Nanobody mutations against S-adenosylmethionine decarboxylase

An arginine stands beside an alanine-rich, mostly helical patch on our target, S-adenosylmethionine decarboxylase from Myxococcota. The binder is a nanobody. Every structure and verdict on binding here comes from computation, not experiment.

Target sequence: MAHGRHIKVLGRGSAALMGNAANVEAMLRSLIDILGMRILDKPHMYEVETEIAKLGVEPFEDEGGVTGVCVLSTSHCSIHTWPLRPFFVMDVYSCRDFDGVEVERHLRAALGAYDLQVTDVSAALEYKFESTPPRPELHA

Starting nanobody: QVQLVESGGGLVRTGGSLRLSCAASGSGASIFAAKWYRQAPGLQREWIATIGFVGITEYASSVEGRFTGSRENEETVYLYLNNLEPEDTAVYYCEVTILKTFYEYWGQGTQVTVSS

Predicted complex (target, then binder):
Amino acid sequence: MAHGRHIKVLGRGSAALMGNAANVEAMLRSLIDILGMRILDKPHMYEVETEIAKLGVEPFEDEGGVTGVCVLSTSHCSIHTWPLRPFFVMDVYSCRDFDGVEVERHLRAALGAYDLQVTDVSAALEYKFESTPPRPELHA
Amino acid sequence: QVQLVESGGGLVRTGGSLRLSCAASGSGASIFAAKWYRQAPGLQREWIATIGFVGITEYASSVEGRFTGSRENEETVYLYLNNLEPEDTAVYYCEVTILKTFYEYWGQGTQVTVSS
Repeated sequence: MAHGRHIKVLGRGSAALMGNAANVEAMLRSLIDILGMRILDKPHMYEVETEIAKLGVEPFEDEGGVTGVCVLSTSHCSIHTWPLRPFFVMDVYSCRDFDGVEVERHLRAALGAYDLQVTDVSAALEYKFESTPPRPELHA
Repeated sequence: QVQLVESGGGLVRTGGSLRLSCAASGSGASIFAAKWYRQAPGLQREWIATIGFVGITEYASSVEGRFTGSRENEETVYLYLNNLEPEDTAVYYCEVTILKTFYEYWGQGTQVTVSS
């Protein structure tokens, strides 16, 4: 595969486990390491509260959950959880191949994940030129 | 390499209490989560408790209210068994998920025997 691997995982899990940012971060860090990916910055983790969040002058209702994003060398992964449904969406892209079974194993171990739907979208990473791109012209 | 040692089993009378211990040792032996199981003679292994990351715990209905799991530190978890009954007689096992790798390790088991 010339451009790496990309999978999406949808599923359900334990509300308590999916709603805890430290728990989700521990999962992401182990997964990144096992898959051999290089972290560029600490995972950015947010717990969005289930109560109405105030933004400006008007409160709005937020369902709440954990949002996490990992910036990796020419790769990334992200997860969003909705503990009250319960539901999550995880996205893993790498410039290299990786073992998708490890992604599922980590989700089951950390989130109590079940009813997983794994979609390999790597075919969408193939870019085909119909012609050779023109050389850039110099401008002065 | 991670090694797991279980301890704290023994013989106790009905109504008694025990504290089981599960300790991980070796390089990178910090515990992400621990699960306790038990197996009575002739029966299948039964999940009874999970001690999760950052204070998340769950119990099987058969032991809830009587058993309590806790962390001692990053490498050791306990299971407190209270108000023991003869039906609690079993070999108790812990399964530990290691924080750094999420690899799972099993202990050797510790016998709990509850006499009437």

Numbering runs sequentially along each chain rather than following an antibody scheme. Mutated residues always belong to the binder, and the residues they touch to the target. Each mutant is built on and compared with the incumbent, the best design so far.

Problem. A mutant has alanine in place of Val54, which grazes the target's Asn20 and Ala22 from CDR2, and methionine in place of Phe102, which covers Ala26, Met27, Ser30, His106, Ala109 and Ala110 from CDR3. Does this strengthen or weaken the predicted complex?

Solution. It strengthens it, and this mutant becomes the incumbent. Met102 keeps Ser30, His106, Ala110 and the position's backbone hydrogen bond to Arg105. Ala54 remains marginal, while the binder's Ile56 gains Asn23. With position 102 touching less, the contacts do not readily explain the gain.

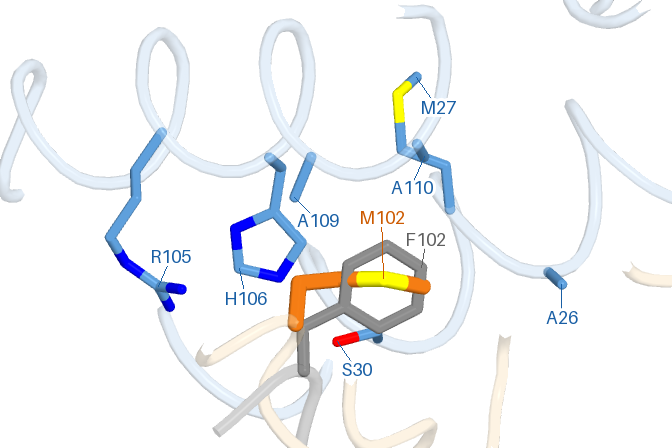
Methionine (orange) in place of Phe102 (gray), with target residues including Ser30, His106 and Ala110 in blue. In every panel, a dashed line is a polar contact in that particular model; a bond that most other predictions lack is treated as absent in the text.

Problem. Take serine in place of Ala54, arginine in place of Ile56 and serine in place of Met102. Ile56 lies against the target's Ala16, Leu17, Asn20 and Asn23, and the other two sit as just described. Can this mutant out-bind the incumbent in the model?

Solution. No, it falls far short, with no reliable placement on the target. Making two hydrophobic contact residues polar probably removes favorable burial.

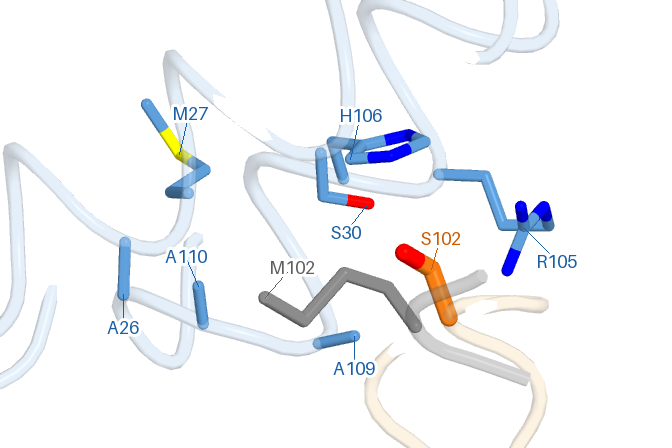
Serine in place of Met102, overlaid on the incumbent's pose near Ser30, His106 and Ala110.

Problem. Phe32 in CDR1 rests on the target's Asn23, Ala26 and Ala110, and Ala54 skims Asn20 and Ala22. If the binder carried threonine in place of Phe32 and histidine in place of Ala54, would predicted binding get stronger?

Solution. No, it would weaken greatly, and the pose becomes uncertain. Threonine may be too short to fill the space, or histidine too bulky for its own.

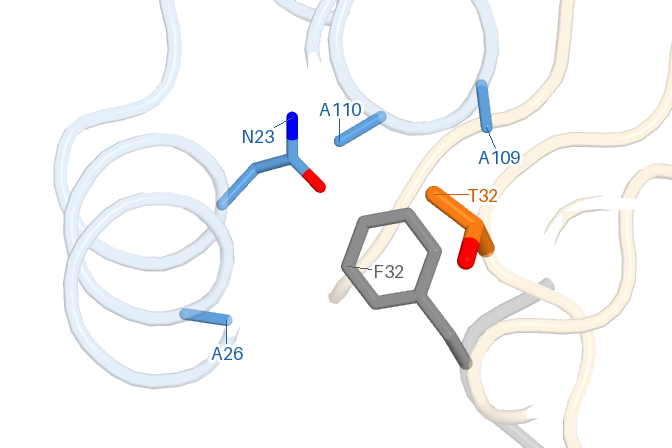
Threonine in place of Phe32, beside the target's Asn23, Ala26 and Ala110.

Problem. Consider tyrosine in place of Phe32, lysine in place of Glu58 and glycine in place of Met102. Phe32 and Met102 share the target's Ala110, while Glu58 in CDR2 brushes Ala16. Would you expect these to help the binder engage?

Solution. No, they are predicted to hinder it severely, leaving no dependable pose. Glycine deletes a packing side chain, a plausible cause, but the added hydroxyl and reversed charge could also matter.

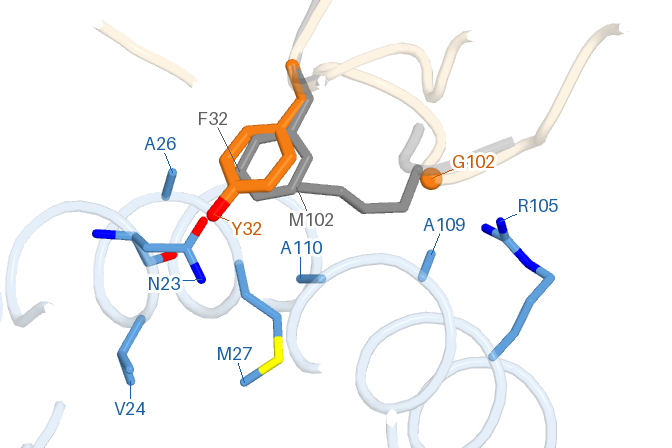
Glycine in place of Met102 and tyrosine in place of Phe32, overlaid on the incumbent's pose near Asn23, Ala26 and Ala110.

Problem. Now take lysine in place of Glu58, isoleucine in place of Thr97 and isoleucine in place of Tyr103. The old residues respectively graze Ala16, graze Ala109 and lean on Arg105. Is the modelled complex strengthened or weakened?

Solution. It is greatly weakened, with no trustworthy arrangement. Lys58 has now appeared in two losing mutants, which suggests a cost without proving one.

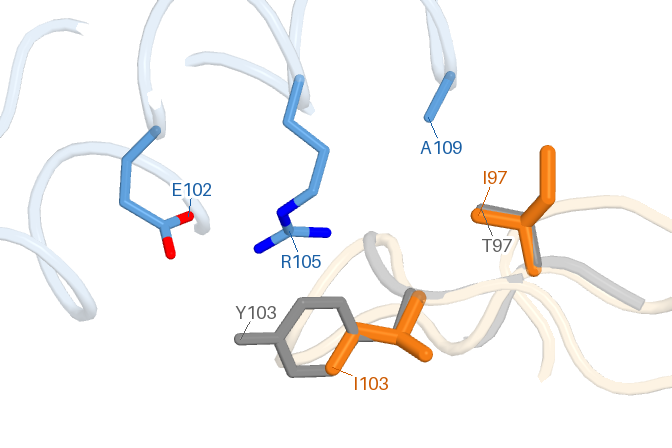
Isoleucine in place of both Tyr103 and Thr97, near the target's Arg105 and Ala109.

Problem. A mutant has methionine in place of Phe32, leucine in place of Phe53 and isoleucine in place of Lys100. Both rings touch the target's Asn23 and Ala26, and the Lys100 backbone hydrogen-bonds to Ser30. Is it predicted to out-bind the incumbent?

Solution. No, it falls far short and finds no convincing pose. All the new side chains are hydrophobic, so that property alone seems insufficient.

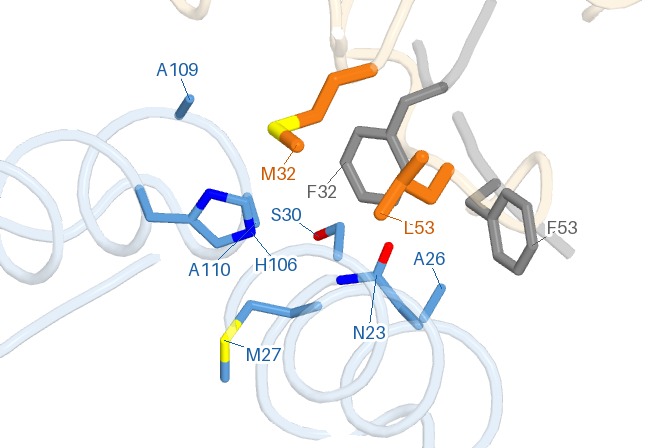
Methionine in place of Phe32 and leucine in place of Phe53, near Asn23, Ala26 and Met27.

Problem. In CDR2, Gly52 has no lasting contact, while Phe53 covers the target's Ala22, Asn23 and Ala26. With phenylalanine in place of Gly52 and valine in place of Phe53, would computed binding get stronger?

Solution. No, it would weaken sharply. Phe52 reaches Leu17 and the binder's Ala54 gains Ala22 and Asn23, but Val53 only skims Ala26 and Met102 loses Ala110. The new contacts apparently cannot repay the lost packing.

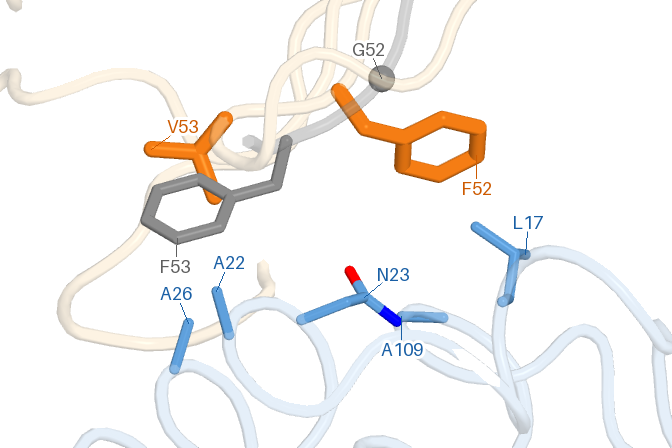
Valine in place of Phe53 and phenylalanine in place of Gly52, near Leu17, Asn23 and Ala26.

Problem. In CDR3, Thr101 touches the target's Ile34 and hydrogen-bonds to Arg105 through its backbone, while Glu104 grazes Ala109. Would you expect isoleucine in place of Thr101 and aspartate in place of Glu104 to help engagement?

Solution. No, the prediction is much poorer, without a settled pose. The contacts do not explain why such modest changes cost so much.

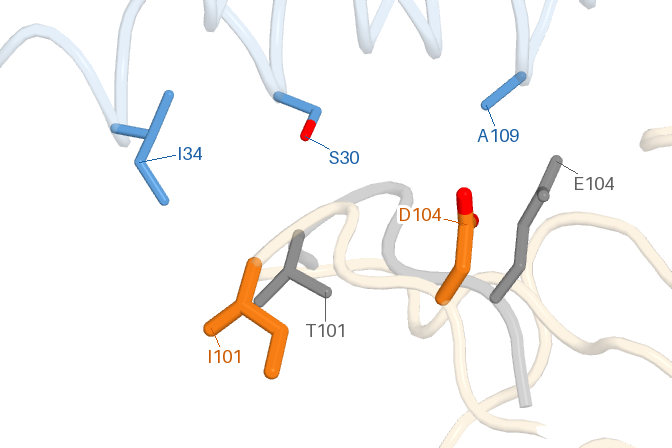
Isoleucine in place of Thr101 and aspartate in place of Glu104, near Ser30, Ile34 and Ala109.

Problem. Take isoleucine in place of Phe53, phenylalanine in place of Ile56 and leucine in place of Lys100. The first two line the target between Ala16 and Ala26, and the third bonds to Ser30. Does this strengthen or weaken the predicted complex?

Solution. It weakens it greatly, and no credible placement emerges. Trading ring and branched shapes may spoil the CDR2 fit, though Leu100 could contribute.

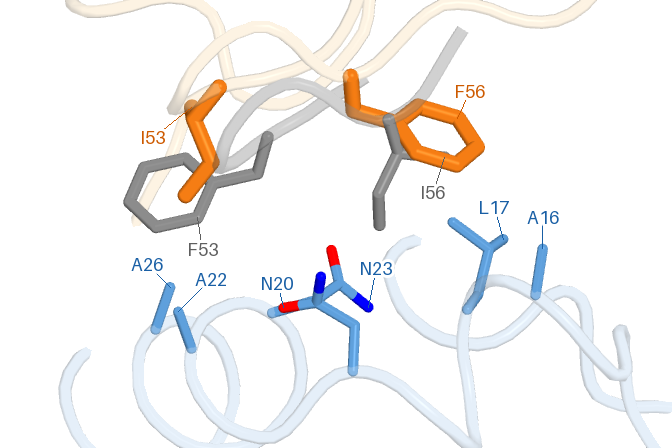
Phenylalanine in place of Ile56 and isoleucine in place of Phe53, overlaid on the incumbent's pose near Leu17, Asn23 and Ala26.

Problem. A mutant has methionine in place of Phe32, valine in place of Ile56 and arginine in place of Tyr103. The old residues lie by the target's Ala26, Leu17 and Arg105, respectively. Can it out-bind the incumbent in the model?

Solution. Yes, it can, and it becomes the incumbent. Met32 adds Met27, Val56 keeps the isoleucine's partners, and Arg103 touches Arg105 despite their like charges. The binder's Thr50 gains Leu17, Glu58 gains Ser14, and the Phe53 backbone bonds to Asn23, while Lys100 and Thr101 lose their backbone bonds. CDR2 may be seating more closely, but no single mutation can be credited.

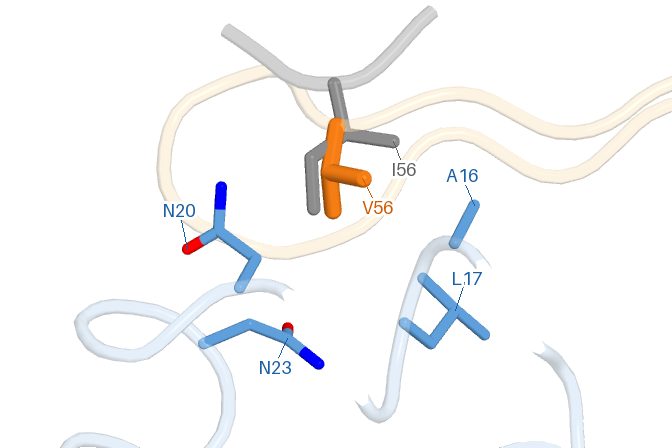
Valine in place of Ile56, against the target's Ala16, Leu17, Asn20 and Asn23.

Problem. Phe53 now touches Ala26 and both touches and hydrogen-bonds to Asn23, and Arg103 adjoins the target's Arg105. With proline in place of Phe53 and lysine in place of Arg103, would predicted binding get stronger?

Solution. Yes, it would, and both mutations are carried forward. Pro53 meets Asn23, Ala26 and Ala110, the Ala54 backbone takes over the bond to Asn23, and the binder's Ala33 gains Ala109. Lys103 makes no lasting contact. Proline may stiffen the loop in a useful shape, and charge repulsion may ease too.

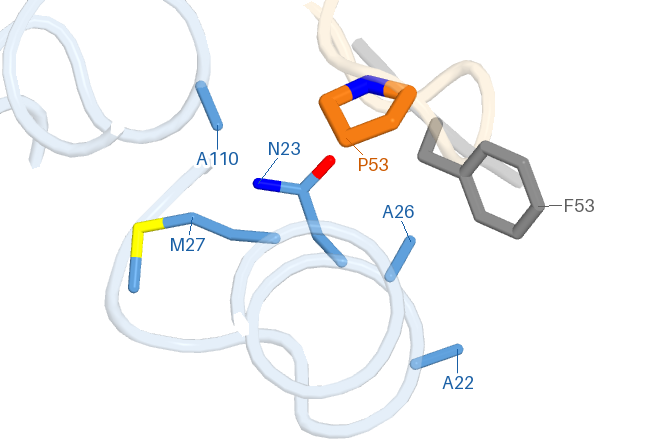
Proline in place of Phe53, beside the target's Asn23, Ala26 and Ala110.

Problem. Consider valine in place of Ala33, isoleucine in place of Pro53 and histidine in place of Ala54. The old residues meet the target's Ala109, Ala110 and Asn23, among others. Would you expect this to help engagement?

Solution. No, it is predicted to hinder it badly. Val33 keeps Ala109 and Ile53 bonds to Asn23, but position 53 loses Ala110, His54 loses Asn23, and Glu58 loses a hydrogen bond to the Ala16 backbone. Larger side chains may push CDR2 out of position.

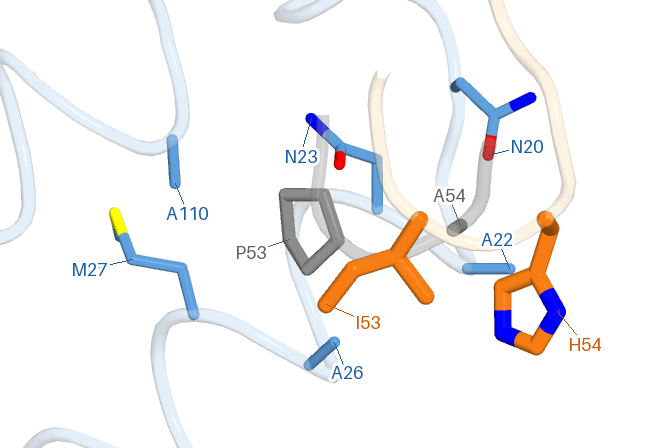
Isoleucine in place of Pro53 and histidine in place of Ala54, near Ala22, Asn23 and Ala26.

Problem. Take phenylalanine in place of Pro53, histidine in place of Glu58 and methionine in place of Thr97. Pro53 sits by Ala26 and Thr97 on Ala109, while Glu58 hydrogen-bonds to Ser14 and the Ala16 backbone. Is the modelled complex strengthened or weakened?

Solution. It is greatly weakened, and its pose is unreliable. Phe53 served earlier incumbents, so suspicion falls more on losing the glutamate's bonds or enlarging position 97.

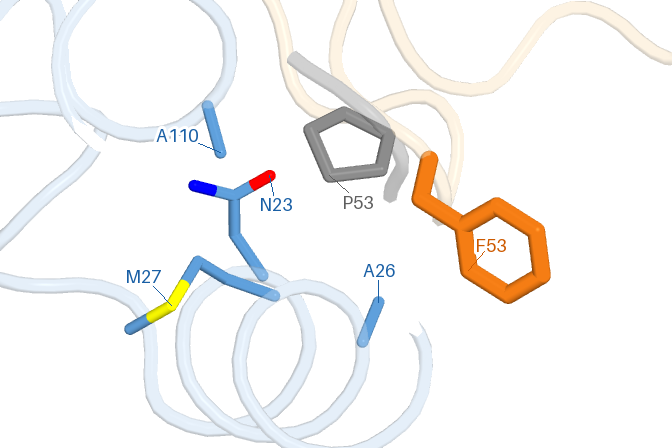
Phenylalanine in place of Pro53, near the target's Asn23, Ala26 and Ala110.

Problem. Lys35 skims the target's Arg108, and Thr50 rests on Leu17. Is a mutant with proline in place of Lys35 and asparagine in place of Thr50 predicted to out-bind the incumbent?

Solution. No, it falls far short. Pro35 has no steady partner, Asn50 only grazes Leu17 and Ala109, and Glu58 loses Ala16. Asparagine probably suits leucine less well than threonine's methyl does, and proline may distort the binder's strand.

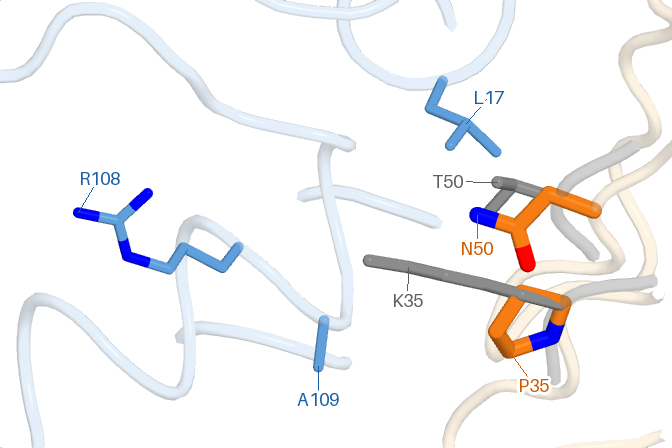
Asparagine in place of Thr50 and proline in place of Lys35, near Leu17, Arg108 and Ala109.

Problem. Pro53 and Glu58 keep their contacts around Ala26 and Ser14, while Lys100 brushes the target's Asp33 and Ile34. With serine in place of Pro53, asparagine in place of Glu58 and tyrosine in place of Lys100, would computed binding get stronger?

Solution. No, it would weaken greatly, leaving no dependable pose. Serine lacks proline's nonpolar ring, and asparagine may be too short for the glutamate's bonds.

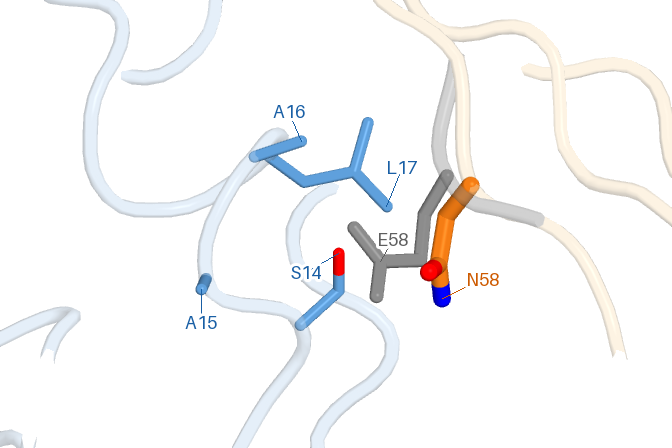
Asparagine in place of Glu58, near the target's Ser14, Ala16 and Leu17.

Problem. Consider isoleucine in place of Ala33, leucine in place of Pro53 and methionine in place of Leu99. The old residues touch Ala109, touch Asn23, Ala26 and Ala110, and graze Ser30, respectively. Would you expect this to help engagement?

Solution. No, it is predicted to hinder it severely. Ile33 keeps Ala109 and Met99 settles on Ser30, but position 53 loses Ala110, Met32 loses Met27, and Ala54 loses Asn23. Added bulk may hold the binder off these helices.

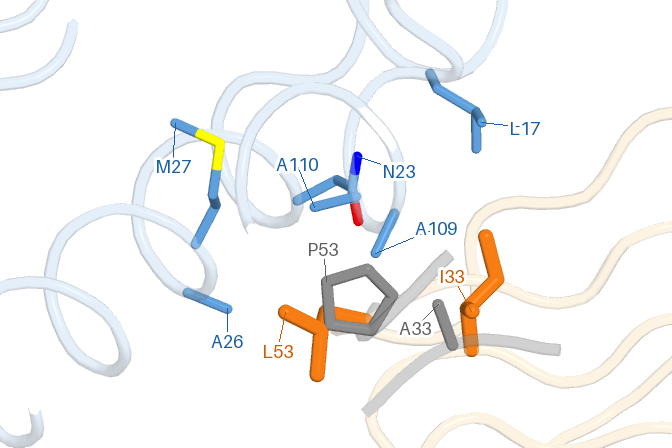
Leucine in place of Pro53 and isoleucine in place of Ala33, near Asn23, Ala26 and Ala109.

Problem. Lys35 skims the target's Arg108, and Thr97 lies on Ala109. Do arginine in place of Lys35 and glutamine in place of Thr97 strengthen or weaken the predicted complex?

Solution. They weaken it. Arg35 hydrogen-bonds to the Ala109 backbone and Gln97 keeps Ala109, but Glu58 loses Ala16. The new bond apparently does not offset that shift.

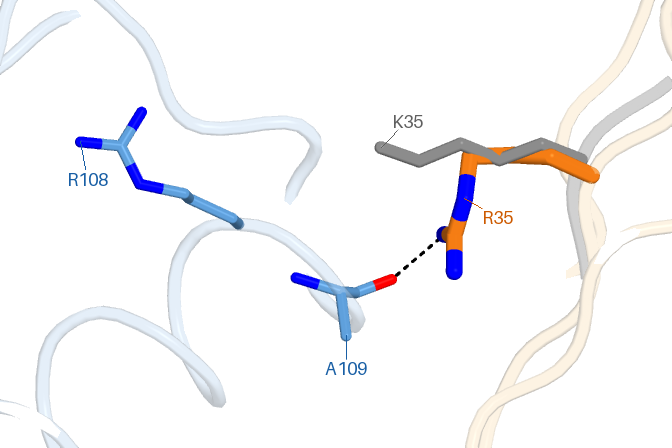
Arginine in place of Lys35, near the target's Arg108 and Ala109.

The best design is the mutant that introduced Pro53 and Lys103, which also carries Met32, Ala54, Val56 and Met102. It has a confidently modelled interface and far better predicted binding than the start.

Final nanobody: QVQLVESGGGLVRTGGSLRLSCAASGSGASIMAAKWYRQAPGLQREWIATIGPAGVTEYASSVEGRFTGSRENEETVYLYLNNLEPEDTAVYYCEVTILKTMKEYWGQGTQVTVSS

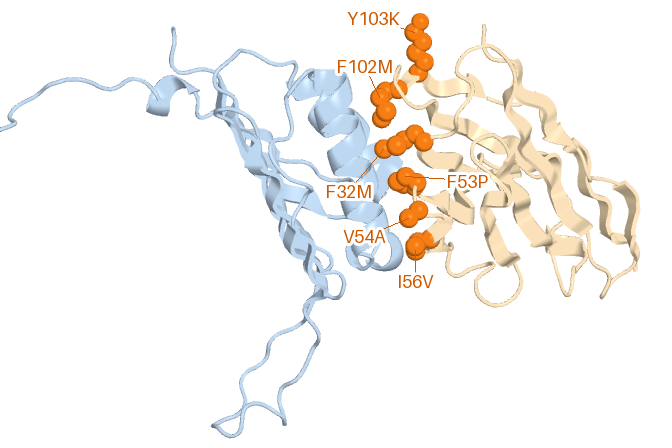
The final complex, with the target pale blue, the binder pale orange and side chains that differ from the start as orange spheres.

The predictions favor compact side chains against this target's alanine-rich surface: the binder's Pro53 on Asn23, Ala26 and Ala110, Ala54 on Ala22 with its backbone bonded to Asn23, and Ala33 and Thr97 on Ala109. Near the target's Leu17 they favor Thr50, Val56 and Glu58, whose carboxylate bonds to Ser14 and the Ala16 backbone. Longer, flexible hydrophobic residues suit positions 32 and 102, where methionines meet Met27 and Ser30, and Arg105 and His106, respectively.

They disfavor tiny or polar residues at 102, branched aliphatic ones at 53, extra bulk at 33, 54 and 97, and replacing Glu58. Since every mutant combines mutations, these preferences are inferences about individual positions.